The target was thioredoxin from Modicella reniformis.

Target sequence: MVRELQSTQEFTDLIATGKKVIVDYHATWCGPCKMIAPKYIKHDEDYPDIEFVKVDIDKLVDVSATASITAMPTFQTFHNGEKLGEVKGANPEKLENLIKNLVAST

Starting binder: DEEELSPEEEREVEELLREDKEAYAGGKVLTLSEHKRQMRKMQRLKRRSPKAYRRLLRRMREYAQ

Backbone model:
Amino acid sequence: MVRELQSTQEFTDLIATGKKVIVDYHATWCGPCKMIAPKYIKHDEDYPDIEFVKVDIDKLVDVSATASITAMPTFQTFHNGEKLGEVKGANPEKLENLIKNLVAST
Amino acid sequence: DEEELSPEEEREVEELLREDKEAYAGGKVLTLSEHKRQMRKMQRLKRRSPKAYRRLLRRMREYAQ
Repeated sequence: MVRELQSTQEFTDLIATGKKVIVDYHATWCGPCKMIAPKYIKHDEDYPDIEFVKVDIDKLVDVSATASITAMPTFQTFHNGEKLGEVKGANPEKLENLIKNLVAST
Repeated sequence: DEEELSPEEEREVEELLREDKEAYAGGKVLTLSEHKRQMRKMQRLKRRSPKAYRRLLRRMREYAQ
């Protein structure tokens, strides 16, 4: 199961670790979010060195606003505390490519 | 704990479910605008008919797994 972040501090602390992180910005009542969720869960299993988390844009409003989220799902990757990339939409191929780019990051 | 819904309540639940299922199948985005509109509809339903809201939530969970 992918961890749902519960607070702004939890998000900030995770990014500050410098770990390879991918964030799924999602919402309740989001069909495209539901469609891609199984793929995201599978990738979490397949890429154990990457931290897969999700953020409910209605619960962590300040996190989603700072990230400039305008559509769901949106996936953002981070490494060494820096944003590396972003994919908007429930596109399995683009999501996997985003993850592979994160894996390759140094 | 679901009670019988009025025909109007049934139609509203079915319309919201249909909209959600269409977005679910599409592989697309849900824009923030669309999401906020949906949330307002859901909150209105919750205030007007908690029983219809509970049924909608249950049915959405069923196909979302």

All structures and effects on binding described here were computed predictions, and none was measured.

## Variant 1: Y24L

The first swap replaced Y24, in a loop of the starting binder, which had no reliable placement on the target. The predicted affinity with Y24L roughly equalled that of the start, which remained the incumbent. The leucine lay against target G31, but that contact brought no clear benefit.

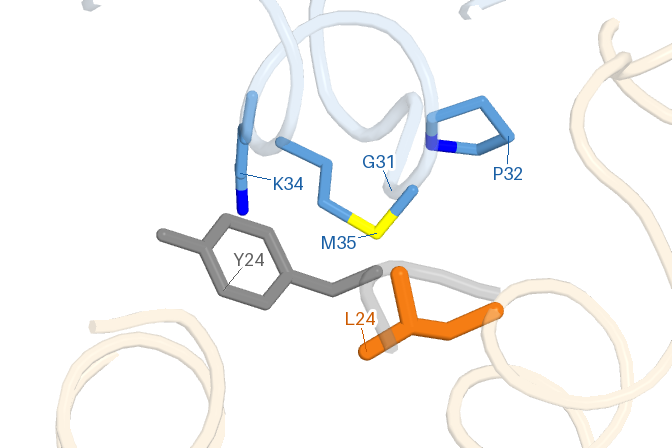
Y24L near target G31, P32, K34 and M35, with the old side chain gray, the new one orange and target residues blue, as in all close-ups. Dashes in these pictures mark polar contacts in a single prediction; some don't hold up in repeat predictions, and the text doesn't count them.

## Variant 2: L30F

Binder L30, another loop residue, likewise had no dependable contacts. Modelling indicated that L30F impaired binding, and the swap was dropped. With phenylalanine the binder still found no settled position, so no contact could explain the decline.

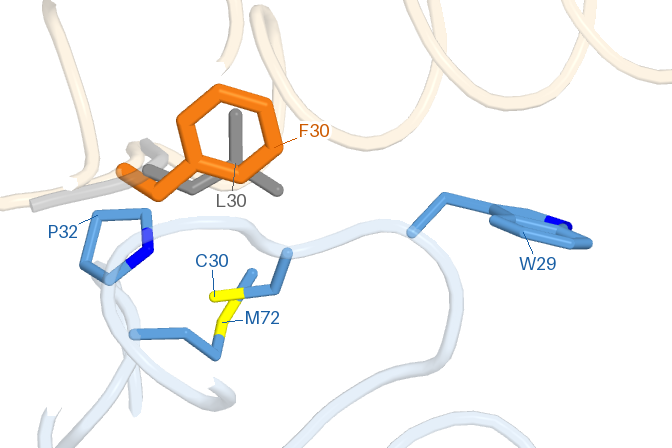
L30F with target W29, C30, P32 and M72.

## Variant 3: L30M and H35A

This variant changed loop residue L30 and helix 2 residue H35 of the still unplaced binder. The pair was predicted to enhance affinity and became the incumbent.

The binder now had a defined pose. M30 rested on target P32 and formed a backbone-to-backbone hydrogen bond with target M72, while A35 fitted against target W29 and M72. A flexible methionine and a small alanine may have let the binder settle close to this nonpolar surface, though neither swap could be credited alone.

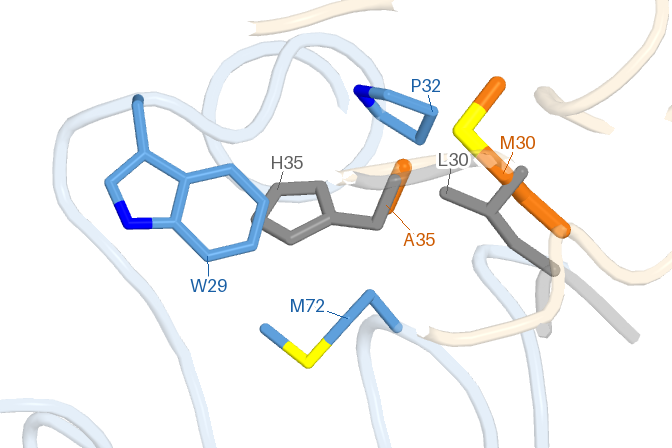
L30M and H35A with target W29, P32 and M72, the old binder superimposed on the new pose.

## Variant 4: A25E

Binder loop residue A25 touched target P92 and shared a backbone hydrogen bond with target A90. The computed verdict on A25E was reduced binding, so alanine stayed. The glutamate kept no lasting contact with the target. Its longer, charged side chain probably did not fit where the two backbones approached each other.

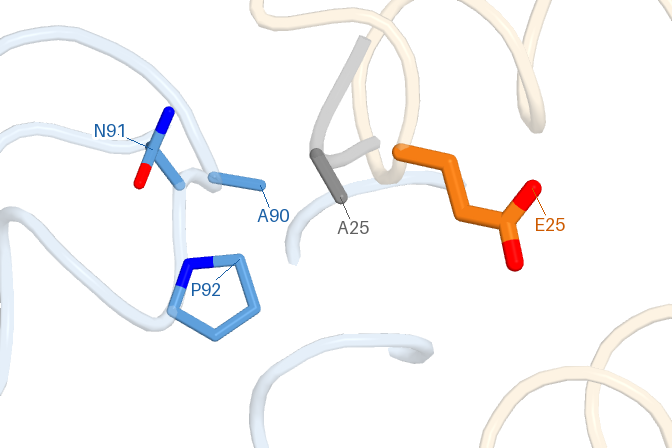
A25E with target A90, N91 and P92.

## Variant 5: Y24H and A64W

Binder Y24 lay across target M35, I36 and P92. A64, in helix 3, touched target M35 and hydrogen-bonded through its backbone to target K39. Following Y24H and A64W, the binder was predicted to bind far more weakly, and both were discarded. No reliable pose remained. Histidine may have covered the nonpolar patch poorly, or tryptophan may have crowded the target, but this variant could not separate the two effects.

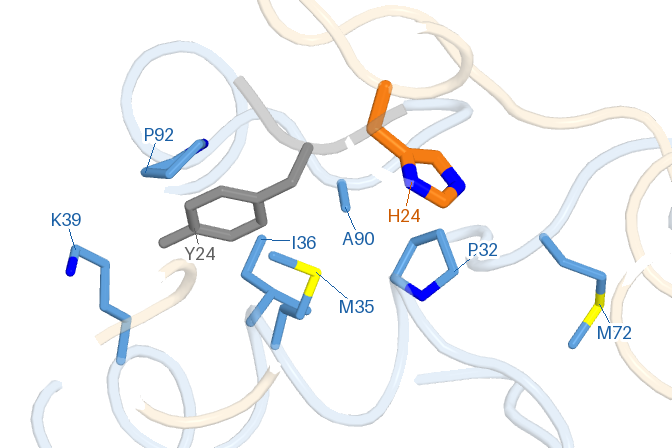
Y24H with target residues including M35, I36 and P92, the variant superimposed on the earlier design's pose.

## Variant 6: L57M

Binder L57, in helix 3, had no consistent contact with the target. Against the incumbent, L57M was predicted to leave binding about unchanged, and it was not adopted. Methionine also stayed off the target, as might be expected of a conservative swap outside the interface. Binder D20 gained contacts with target P32 and M35, and binder L32 with target T70, without evident benefit.

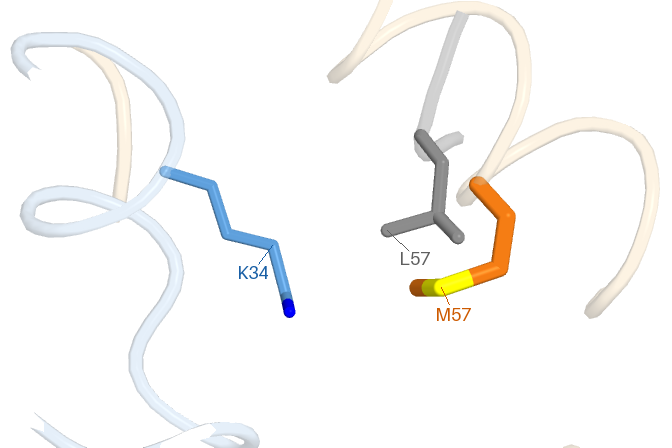
L57M with target K34.

## Variant 7: K36A

Binder K36, in helix 2, leaned on target W29. The modelled affinity with K36A trailed far behind the incumbent's, so lysine was retained. The variant lost its defined pose. Lysine's long hydrocarbon stem can cover part of a tryptophan ring, and alanine was probably too short to do so.

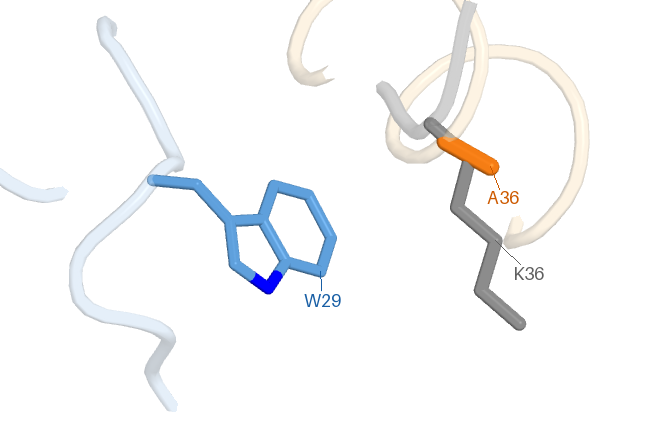
K36A with target W29, the variant superimposed on the earlier design's pose.

## Variant 8: A64Q

Here binder A64, with its contact to target M35 and backbone bond to target K39, was changed alone. The prediction for A64Q was severely impaired binding, and the incumbent stood. The binder could no longer be placed reliably. Since both glutamine and the earlier tryptophan were larger than alanine, a shortage of room beside target M35 was a plausible cause.

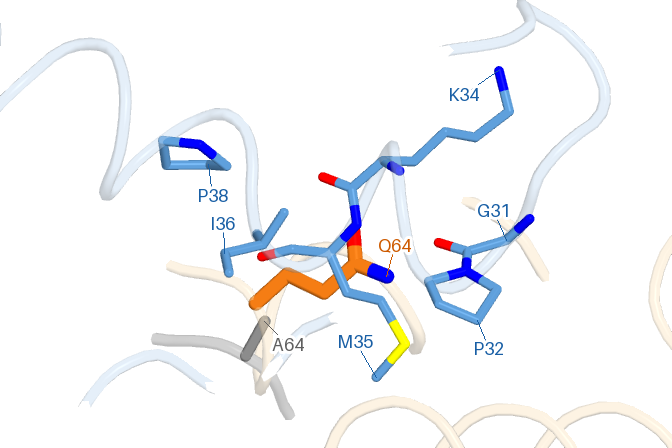
A64Q with target residues including P32, M35 and I36, the variant superimposed on the earlier design's pose.

## Variant 9: D20N

Binder D20, in helix 1, only grazed target G31, P32 and M35. D20N was computed to be affinity-enhancing and joined L30M and H35A in the incumbent. The asparagine settled against target M35, and binder L32 gained a contact with target T70. Asparagine is about the size of aspartate but uncharged, which probably made it easier to shield from water against this nonpolar surface.

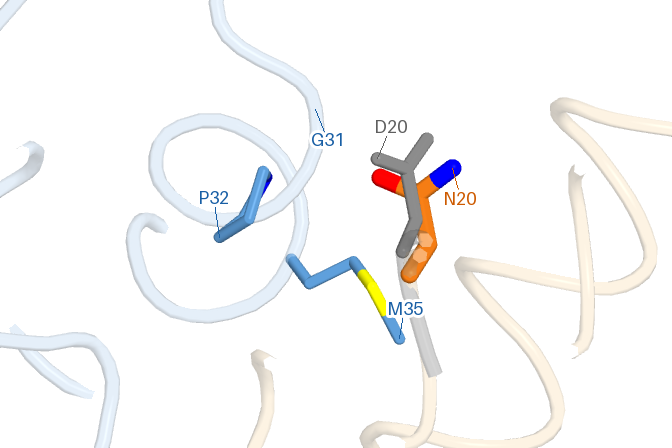
D20N with target G31, P32 and M35.

## Variant 10: Y24L

Y24L was tried again, now with the binder's tyrosine spanning target M35, I36, A90 and P92. The predicted verdict was greatly reduced binding, and tyrosine stayed. The leucine variant had no dependable pose, suggesting that a smaller, branched side chain could not replace the broad ring. The same swap had probably been harmless at the start because there was no settled interface to lose.

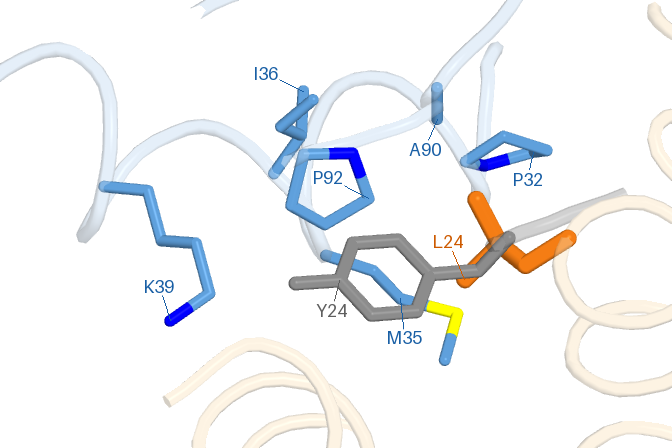
Y24L with target P32, M35, I36, K39, A90 and P92.

## Variant 11: M60V

Binder M60, in helix 3, reached target G31 and M35. Following M60V, the binder was expected to bind much more weakly, so the swap was rejected. Valine still touched target M35 but missed G31, and binder L32 lost its side-chain contact with target T70. Valine likely lacked the necessary reach, and its branching near the backbone is also less favorable in a helix.

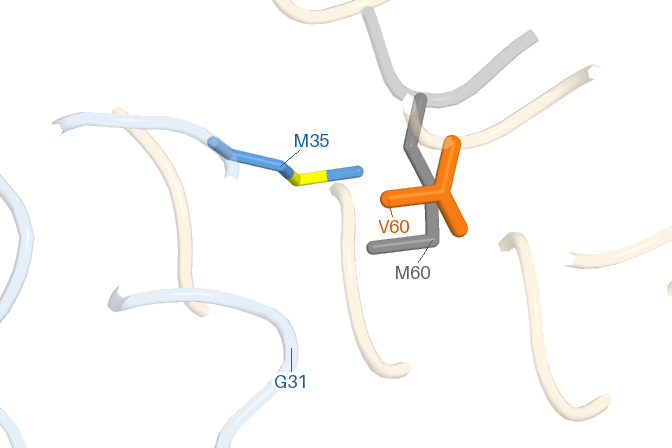
M60V with target G31 and M35.

## Variant 12: N20E and M60R

Binder N20 touched target M35, and binder M60 touched target G31 and M35. Against the incumbent, N20E with M60R was predicted to make a poorer binder, and neither was kept. Both new side chains contacted target G31 and M35, so reach was not obviously lacking. Placing charges on a nonpolar patch may have been costly, although each swap's share was unknown.

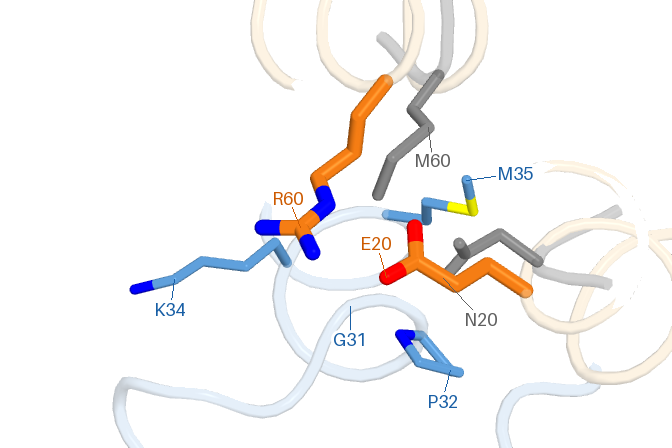
N20E and M60R with target G31, P32, K34 and M35.

## Variant 13: K21Y

Binder K21, in helix 1, made no persistent contact with the target. The predicted affinity with K21Y fell far below the incumbent's, and lysine remained. The tyrosine only brushed target M35. Binder N20 gained a contact with target G31, but binder A25 lost its backbone bond to target A90, suggesting that the bulky ring had displaced the nearby loop.

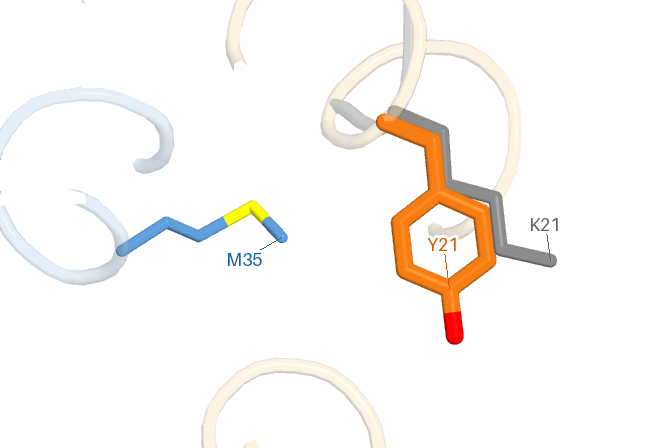
K21Y with target M35.

## Variant 14: L32A

Binder L32, in helix 2, lay against target T70 and M72 and formed a backbone hydrogen bond with T70. Modelling of L32A showed impaired binding, so leucine was kept. Alanine preserved the hydrogen bond but lost both side-chain contacts, while binder N20 picked up target G31. The leucine's nonpolar bulk apparently contributed something beyond the backbone pairing.

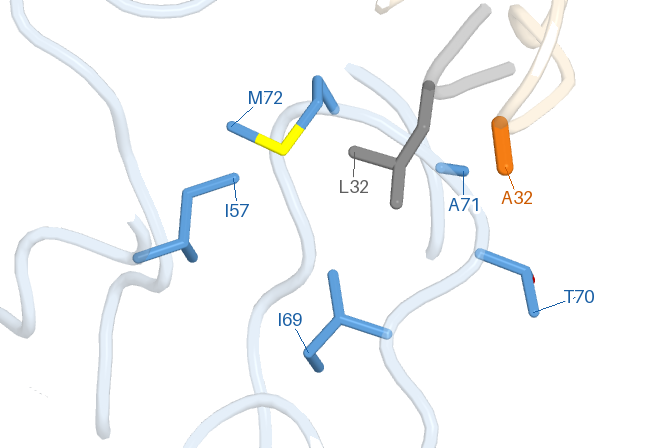
L32A with target I57, I69, T70, A71 and M72.

## Variant 15: Q38R

Binder Q38, in helix 2, made only glancing contact with target G31 and P32. Q38R was predicted to reduce affinity and was set aside. Arginine had no stable contact with the target, but losing such faint contacts did not clearly account for the result.

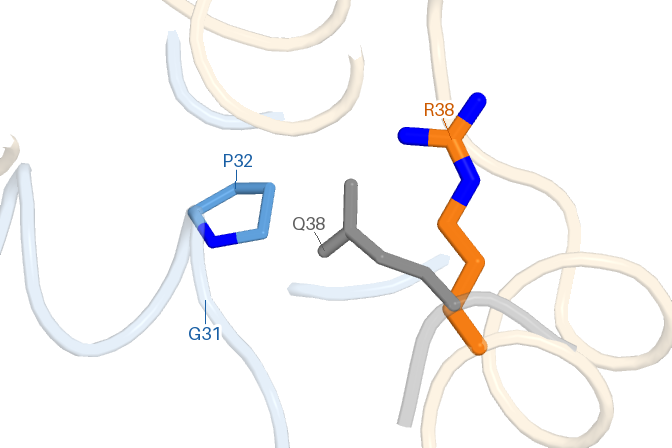
Q38R with target G31 and P32.

## Variant 16: M39G

Binder M39, in helix 2, rested against target W29. The computed verdict on M39G was greatly improved binding, and this variant became the incumbent. Glycine scarcely touched the tryptophan, but binder Q43, one helical turn along, now met it, and binder N20 reached target G31. Although glycine usually destabilizes helices, removing the methionine may have let this one sit better around target W29.

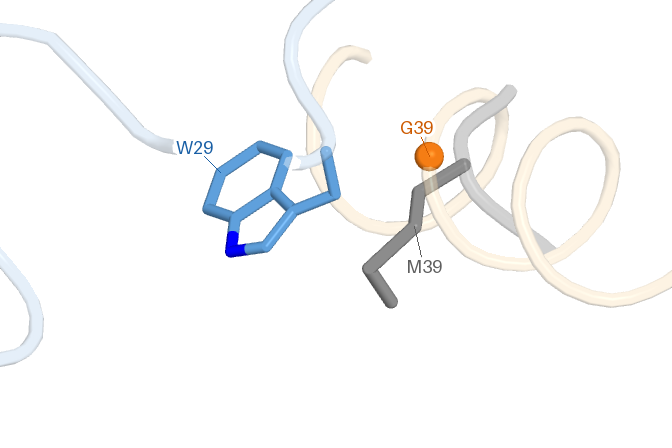
M39G with target W29.

## Variant 17: Y24A

Binder Y24 still covered target M35, I36, A90 and P92. Following Y24A, the binder was predicted to bind far more weakly, and tyrosine was retained.

Alanine touched only target M35. Binder A25 and A64 lost their hydrogen bonds to target A90 and K39, and binder Q43 left target W29. Binder N20 gained target M35 and binder M42 gained target G31, but these did not compensate. As with leucine in the docked binder, the result suggested that the tyrosine ring held the wider interface in position.

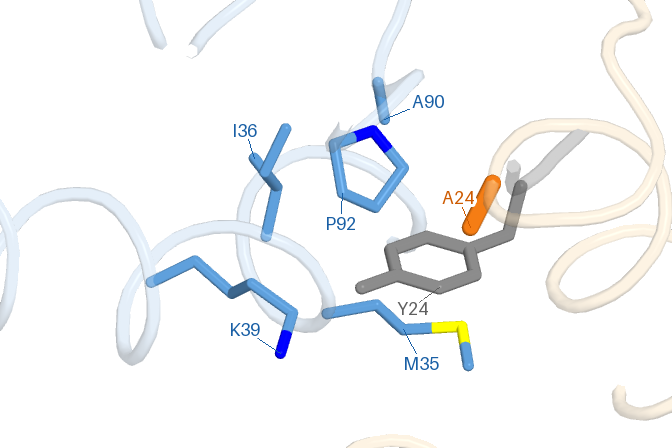
Y24A with target M35, I36, K39, A90 and P92.

## Variant 18: T31Q

Binder loop residue T31 lightly touched target T70 and A71. Against the incumbent, T31Q was predicted to leave binding essentially unchanged, and it was not carried forward. Glutamine made the same faint contacts, suggesting that this position tolerated either polar side chain.

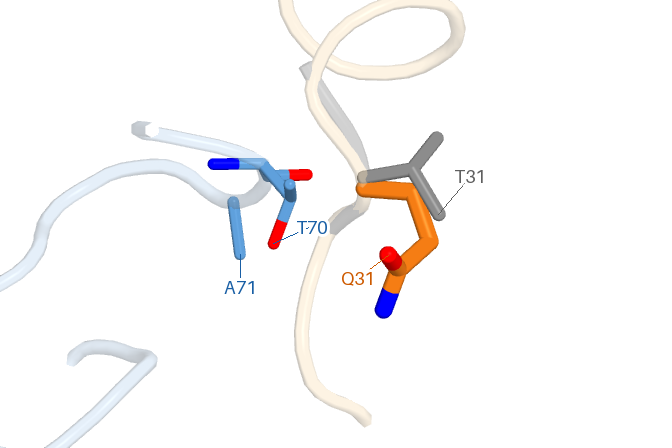
T31Q with target T70 and A71.

## What the predictions favored

The best design overall was variant 16, carrying D20N, L30M, H35A and M39G. It had a confidently modelled interface and was predicted to bind far better than the start.

Final binder: DEEELSPEEEREVEELLRENKEAYAGGKVMTLSEAKRQGRKMQRLKRRSPKAYRRLLRRMREYAQ

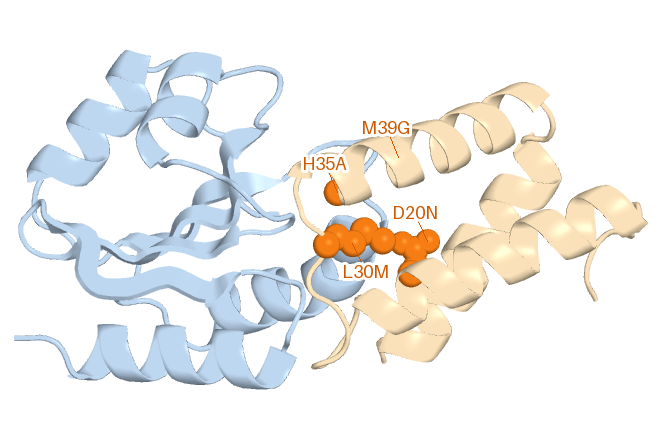
The final complex, with the target pale blue, the binder pale orange and side chains that differ from the start as orange spheres.

The predictions favored close nonpolar contact, supported by backbone hydrogen bonds from binder A25, M30, L32 and A64 to target A90, M72, T70 and K39, respectively. Target M35, I36, A90 and P92 suited the broad ring of binder Y24. Target G31 and M35 suited a long, uncharged side chain at binder position 60 and a neutral amide at 20, while target T70 and M72 suited leucine at 32. Around target W29, the preferred combination was the long K36 with small residues at 35 and 39, the evidence for A35 coming only from its pairing with M30.

The changes to avoid, by these predictions, were shrinking binder Y24, L32, K36 or M60, putting larger polar side chains at the close-fitting A25 and A64, introducing tyrosine at 21 or arginine at 38, and placing charges at both 20 and 60.